# Side-chain swaps in a minibinder against a MOFRL domain-containing protein

Target, a MOFRL domain-containing protein from Pseudomonadota (possibly a single domain of it): MLVVGVRLRGLGLETVIASAALSLEAAAAHSLSVGMDAIILSDSIEGEARDVGQVHAAIAREIALRDRPFTKPILLLSGGETTVTFGSAPYGRGGRNSTFLLSFALGIQGFHSIHALAADTDGIDGSQANAGAFADGASVMRMRAAGIDAKKKLLGHDSWAAFEAIGDLLTTGPTGTNVNDFRAVMLR

Starting binder, 65 residues in three helices: MSEELKEEVKRLLERLNELAKKHDDGRIDRYSLALYALVFIADNEEVAKSFVEELEKEAEKIKKR

Co-folded model of the target and the binder:
């Protein structure tokens, strides 16, 4: 049995053991049980993580600005395996979830009501650790204050480092199996 | 996750929703998202319980003005 410690300091999470049996339905059911509407957009969203992030940001901005297609408060849930295509340039540490979320964070700059989390149980670069992060409408500002150019980190495939610099990484322990990506966006 | 822990998660989510009615504090949504991630990610009861306890402590700080 793997033992994984979790620490919450300044909203940073270090490690959580993942279960392959969990589903977006379980998260939605918990949200509904406490009176927060939840919508599963789809559990089969694929494509370039950067582009998927932009699409999710557009949806979130629409809800934030116009209450459509859903009325706030709302939890949006999304799953499906995205990809990261590397070019010929050198690249850093970044997986599909941190790439998705950095692209998303760039798209929601200044939207105080938008908070998001993305996670999976696949390791970074074949490591046993899994990665994800938290983002909100101030993430890019906090990155800038820490000396991080978010757009450059995204284009350089170094999104993990951007979230690390502001203490917003989600790190999980090893799993034994593949699990779906978990993406959650909360709007109040 | 045990039924006891599920009830603790539900109770904390309810508290966060009530806090959101009174406070415009971004920590509320981050803590809620962390709990939803717990439902998805954690499969160790003791780790999950420790995580919920830590979030309860952090949520109490929001009530201080």
């Amino acid at each position: 049995m793997l033992v994984v410690g979790v620490r919450l300091r300044g909203l940073g999470l270090e490690t959580v053991i993942a279960s392959a049996a969990l589903s977006l339905e379980a998260a939605a059911a918990h949200s509904l049980s406490v009176g927060m509407d939840a919508i599963i957009l789809s559990d089969s969203i694929e494509g370039e993580a950067r582009d998927v992030g932009q699409v999710h940001a557009a949806i979130a901005r629409e809800i934030a600005l116009r209450d459509r297609p859903f009325t706030k408060p709302i939890l949006l849930l999304s799953g499906g395996e995205t990809t990261v295509t590397f070019g010929s340039a050198p690249y850093g540490r970044g997986g599909r979830n941190s790439t998705f979320l950095l692209s998303f964070a760039l798209g929601i700059q200044g939207f105080h009501s938008i908070h998001a989390l993305a996670a999976d149980t696949d390791g970074i670069d074949g490591s046993q650790a899994n990665a994800g992060a938290f983002a909100d409408g101030a993430s890019v500002m906090r990155m800038r204050a820490a000396g991080i150019d978010a757009k450059k980190k995204l284009l350089g495939h170094d999104s993990w480092a951007a979230f690390e610099a502001i203490g917003d990484l989600l790190t999980t322990g090893p799993t034994g199996t593949n699990v779906n990506d978990f993406r959650a966006v909360m709007l109040r | 996750m045990s039924e006891e822990l599920k009830e603790e998660v539900k109770r904390l989510l309810e508290r966060l929703n009530e806090l959101a009615k009174k406070h415009d504090d971004g920590r509320i949504d981050r803590y809620s998202l962390a709990l939803y991630a717990l439902v998805f990610i954690a499969d160790n009861e003791e780790v999950a319980k420790s995580f919920v306890e830590e979030l309860e402590k952090e949520a109490e700080k929001i009530k201080k003005r």

The site centres on a largely nonpolar patch of target strands that includes L75, L117, F134, F182 and M186. A target helix carrying H30, S31 and V34 runs alongside, and the charged target residues D168 and R188 lie at the edges. Binder helix 2 covers the strands, while helix 1 meets the end of the target helix.

All structures and binding effects described here are computed, not measured. Each round makes swaps in the parent sequence, the best binder so far, and they carry forward only where stated.

## Helix 2 and the central strands

Round 1 tries S32Y/A37L/E54I. In helix 2, S32 rests on target M186 and A37 on target L117; E54, in helix 3, has no steady partner. The variant's predicted grip on the target is looser than before. L37 extends to target A119 and F182, but Y32 only grazes target M186, and helix 1 loses contacts as the binder shifts. That movement may cost more than the leucine gains.

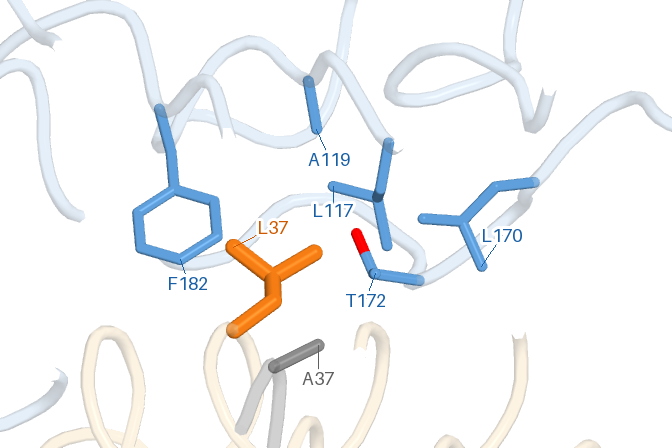
A37L near target L117, A119 and F182, with the old side chain in gray, the new one in orange and target residues in blue. These views use one predicted model apiece and draw its polar contacts as dashes; the text follows the consensus of the predictions, so the two can differ.

Round 2 tries L33R/F40R/A42W. Binder L33 nestles among target H115, A116, L117, A184 and M186, F40 meets target F182, and loop residue A42 makes no lasting contact. Here the prediction is that the variant binds much worse. No reliable pose emerges, plausibly because both arginines bring charge onto a nonpolar surface.

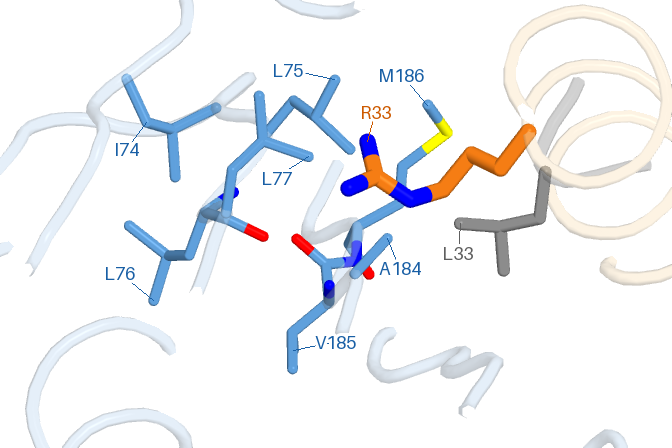
L33R, overlaid on the parent's pose, near target L75, A184 and M186.

Round 3 tries D29Y/L33F. Binder D29 hydrogen-bonds to target H115 and forms a salt bridge with target R188, a helical turn from L33's seat on the strands. The variant's predicted binding falls far short of the parent sequence's. Its placement is uncertain; the lost charge pair, crowding by the rings, or both could be responsible.

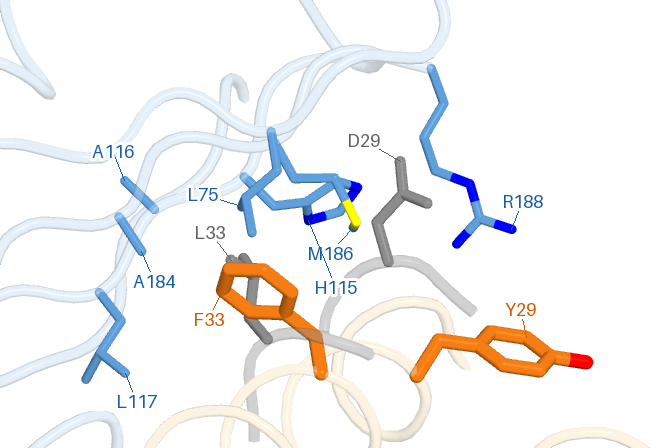
L33F and D29Y near target H115, L117, M186 and R188.

Round 4 tries E14A/L33Q. E14, in helix 1, leans on target V34, and L33 covers target L117 and its neighbours. The predicted annotation for this pair is strongly affinity-reducing. No dependable complex forms in the model. Glutamine is close to leucine in size, so burying its polar amide is a likelier problem than bulk, though E14A may contribute.

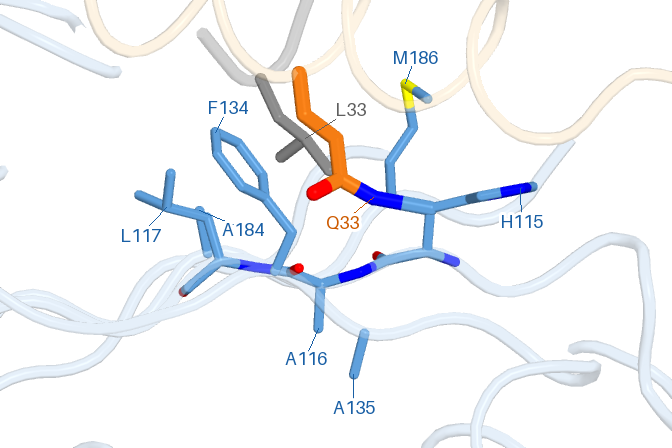
L33Q among target H115, A116, L117 and A184.

## Along helix 2, from target R188 to the loops

Round 5 tries D29E/F40Y. Binder D29 bonds with target H115 and R188, while F40 touches target F182. With these swaps, affinity is predicted to increase, and the variant becomes the parent sequence. E29 gives up the hydrogen bond but keeps the salt bridge. Y40 adds contacts with target S23, L24, N180 and D181 and hydrogen-bonds to the D181 backbone. Tyrosine seems suited to this border between nonpolar and polar surface, although neither swap is tested alone.

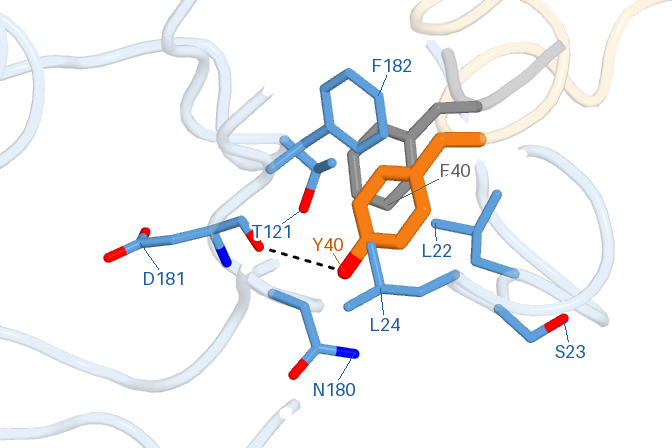
F40Y near target S23, L24, N180, D181 and F182.

Round 6 tries Y31P/Y40W/E58I. Binder Y31 and E58 have no regular target contact, whereas Y40 bonds to the backbone of target D181. The swaps leave the binder's predicted hold far looser than the parent's. The variant cannot be placed with confidence. Proline may disrupt helix 2, and tryptophan may be too wide for the tyrosine's space.

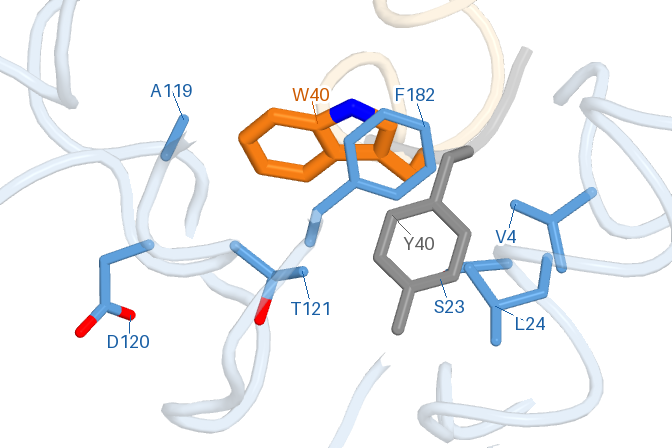
Y40W near target S23, L24, T121 and F182.

Round 7 tries S32E/A37F/I41R. In the parent, S32 only brushes target M186 and R188, A37 touches target L117 and F182, and I41 skims target A119 and T121. The variant's modelled grip is tighter than before, so these swaps join D29E/F40Y in the parent sequence.

E32 forms a salt bridge with target R188, alongside the one from binder E29. F37 keeps alanine's contacts and extends to target A119, T121, A131 and L170, apparently filling a hollow. R41 lies along target T121, T172 and T175 and hydrogen-bonds to T172. Each swap enlarges a modest contact, so the gain may be shared.

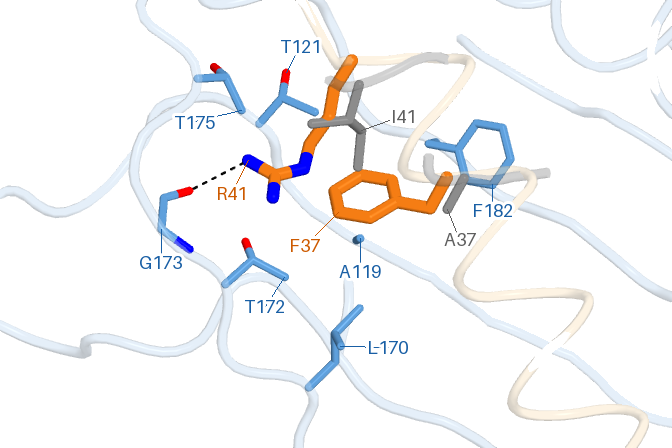
A37F and I41R near target A119, T121, L170, T172 and F182.

Round 8 tries I28T/E29D/E32D. Binder I28 grazes target R188, with which E29 and E32 both form salt bridges. The upshot is a variant predicted to bind much worse. Both aspartates keep the salt bridges, but T28 makes no steady contact, and the binder shifts, losing helix 1 contacts with target S33 and V34. Shorter acids may reach the arginine only by pulling this parent out of position.

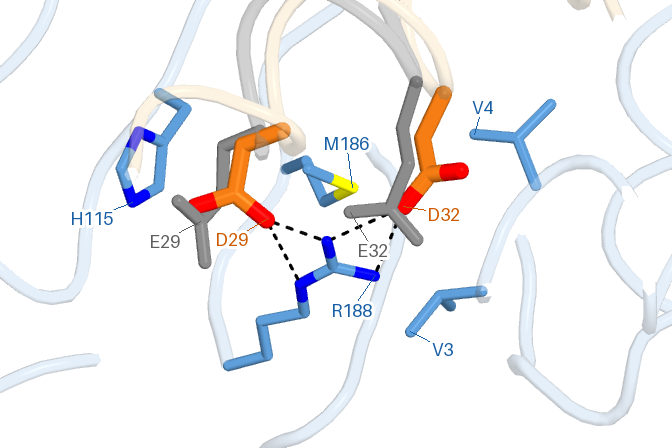
E29D and E32D near target H115, M186 and R188.

## The target helix and the strands beside it

Round 9 tries V9Y/Y36I/V47I. Binder V9 touches target H30, Y36 spans target H30, S31, L75 and M186, and V47 has no stable partner. In the prediction, the variant's binding underperforms the parent sequence by a wide margin. I36 meets only target A27 and L75, and in the altered pose Y9 lies on the target's L13 and I17. A short, branched side chain probably cannot fill the space between helix and strands as tyrosine does.

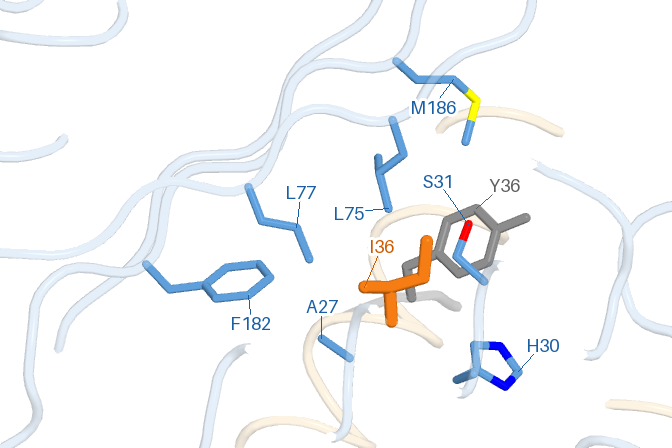
Y36I near target A27, H30, S31, L75 and M186.

Round 10 tries A20Y/Y36E. A20, in helix 1, sits against target R188, and Y36 links target H30 and S31 to the strands. The computed annotation is strongly affinity-reducing. E36 hydrogen-bonds to target H30 and the S31 backbone but no longer reaches M186. Binder Y20 finds no steady partner, and the pose moves. The new hydrogen bonds apparently do not repay the lost packing.

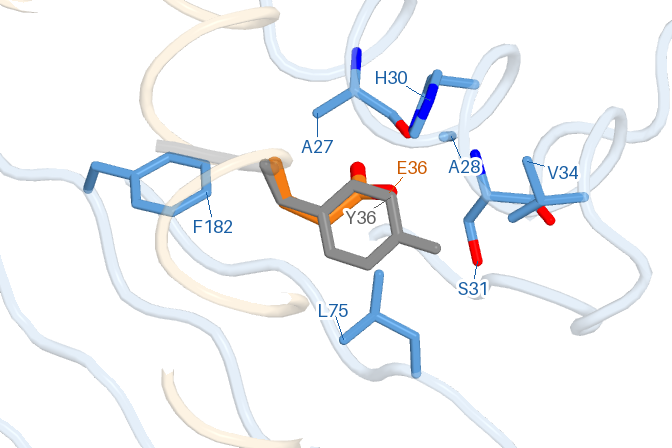
Y36E near target H30, S31 and L75.

Round 11 tries E14D/L33M. Binder E14 rests on target V34, and L33 on target H115, A116, L117 and A184. With this pair, affinity is expected to decrease sharply. D14 loses its contact, M33 trades target A184 for M186, and the shifted binder no longer sets A34 against target F134. Both swaps are conservative, which suggests that length and shape matter at one or both positions.

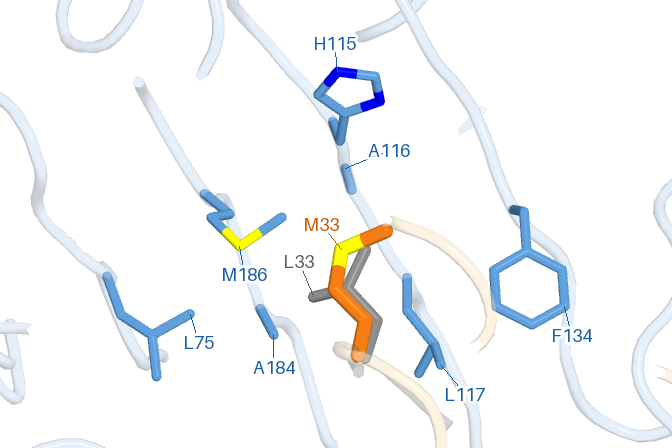
L33M among target H115, L117, A184 and M186.

Round 12 tries E29K/Y36W/Y40N. Binder E29 pairs with target R188, and Y36 lies against target H30 and L75. In this parent, Y40 touches target S23, L24, T121 and F182, with its own backbone hydrogen-bonded to S23. The swaps leave the modelled hold far looser, with no trustworthy pose. Lysine probably repels the arginine, while tryptophan may overfill its space and asparagine underfill its own.

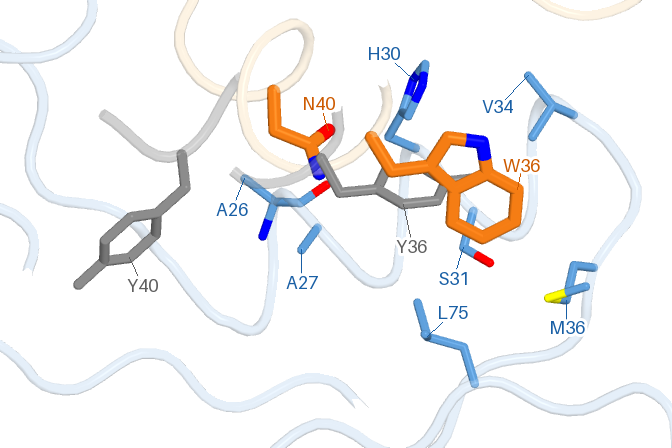
Y36W and Y40N near target A26, H30, S31 and L75.

Round 13 tries K6R/Y36R. K6, in helix 1, just reaches target H30, while Y36 joins that target helix to L75 and M186 on the strands. The variant's predicted grip is much looser than before. R6 hydrogen-bonds to target S33, and R36 leaves the strands for target M36 and the V34 backbone as the binder moves. Arginine at 36 may be turning away from a nonpolar seat to find a polar partner.

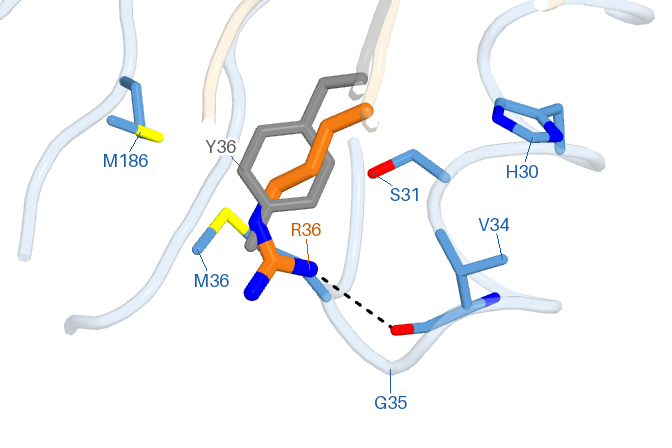
Y36R near target H30, V34 and M36, with the parent binder overlaid on the new pose.

## The nonpolar core and its margins

Round 14 tries E32L/F37Y. Binder E32 pairs with target R188, and F37 sits among target L117, A119, L170 and F182. What it comes to is a variant predicted to bind worse. L32 still touches target M186 but cannot form the salt bridge. Y37 hydrogen-bonds to the backbone of target D120 while losing T121 and A131. The lost charge pair or the altered ring packing may outweigh the added bond.

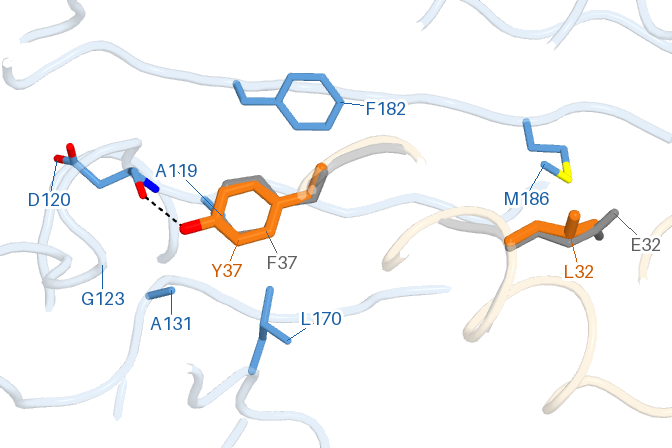
F37Y and E32L near target A119, D120, L170 and M186.

Round 15 tries R30A/L33A/V39A. Binder R30 lies on target F134 and forms salt bridges with target D136 and D168. Binder L33 covers the central strands, and V39 touches target A26 and H30. The variant's computed binding greatly underperforms the parent sequence. No convincing pose remains, probably because alanines remove both charge pairing and nonpolar packing across the site.

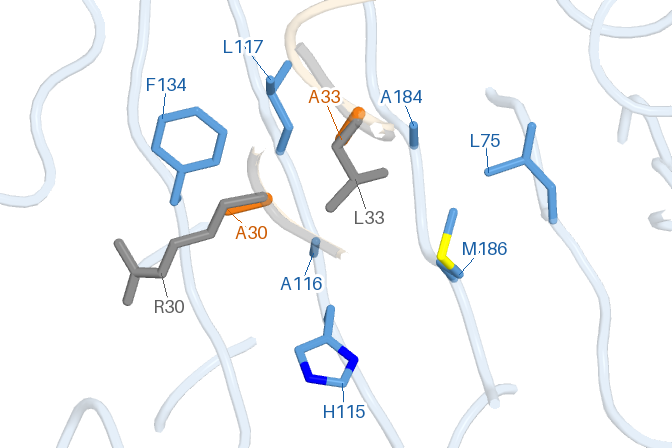
L33A and R30A, overlaid on the parent's pose, near target H115, L117 and F134.

Round 16 tries Y36L/V39A/Y40P. These binder residues line the target helix, touching its S31, A26 and S23 respectively, among other residues. The set is annotated as strongly affinity-reducing in the model. L36 keeps much of tyrosine's surroundings but misses target M186, A39 scarcely reaches the helix, and P40 meets only target S23 and A26. The pose shifts, plausibly because the side chains are smaller and proline strains the end of helix 2.

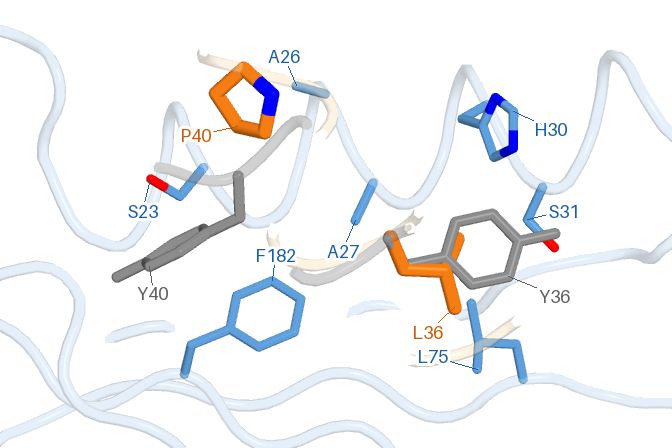
Y36L and Y40P near target S23, A26, H30 and L75.

Round 17 tries L13V/F51Y. L13, in helix 1, contacts target V34, and F51, in helix 3, contacts target T172. Given these swaps, affinity is predicted to fall steeply. V13 still touches target V34, Y51 only brushes target T172, and the binder shifts. The contacts do not readily explain so large a loss.

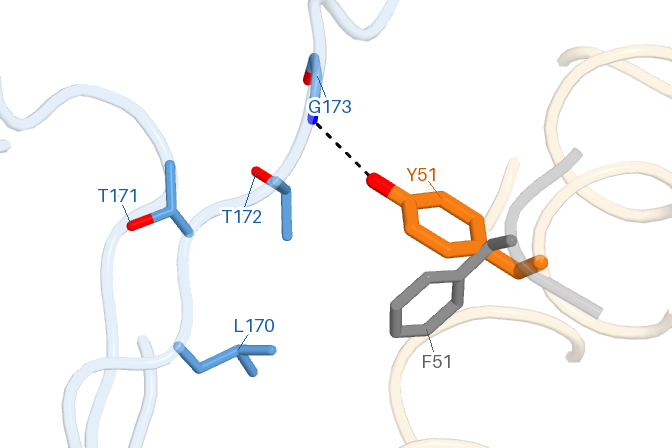
F51Y near target L170, T171, T172 and G173.

Round 18 tries L33A/F37L. These binder residues sit a turn apart and share target L117, with L33 also reaching target A184 and F37 target F182. The swaps leave the expected hold far looser than the parent's. The variant has no well-defined placement, likely because shrinking both side chains leaves the centre of the interface underfilled.

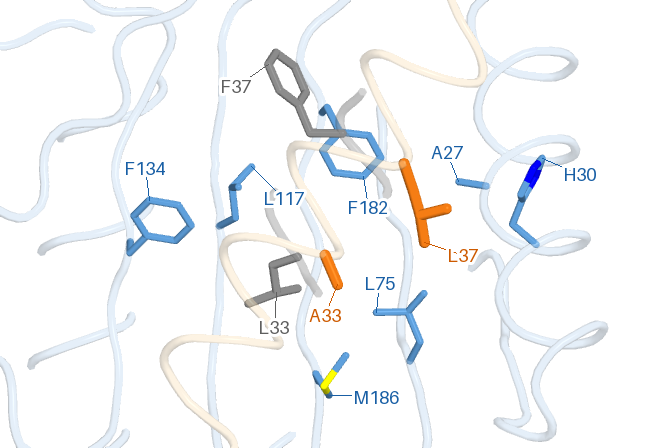
F37L and L33A, overlaid on the parent's pose, near target L117, F134 and F182.

## The interface as a whole

The best design is the round 7 variant, which carries D29E/S32E/A37F/F40Y/I41R. It is predicted to bind far better than the starting binder, and its interface is modelled with confidence.

Final sequence: MSEELKEEVKRLLERLNELAKKHDDGRIERYELALYFLVYRADNEEVAKSFVEELEKEAEKIKKR

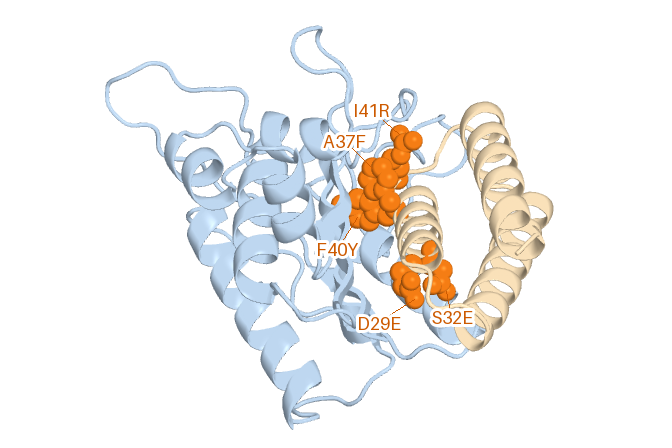
The final complex, with the target in pale blue, the binder in pale orange and side chains that differ from the start as orange spheres.

Every round combines swaps, so preferences at single positions are inferences. The predictions favor a binder whose helix 2 presents a closely fitted nonpolar face: leucine at 33 on the central strands, tyrosine at 36 between the target's helix and strands, and phenylalanine at 37 over target L117, A119 and F182. Tyrosine at 40 suits the more polar border near target S23.

Around that core, they favor glutamates at binder positions 29 and 32 for target R188, arginine at 30 for target D136 and D168, and arginine at 41 for the target's T172 loop. They also favor keeping helix 1 against target S33 and V34, and binder F51 against target T172.

The predictions argue against putting charge into the core, shrinking its side chains, placing proline in helix 2, and shortening or removing the glutamates that face target R188. Above all, they favor leaving binder L33 and Y36 alone: every variant that replaces either is predicted to bind far worse, even when the new residue is chemically similar or makes new hydrogen bonds.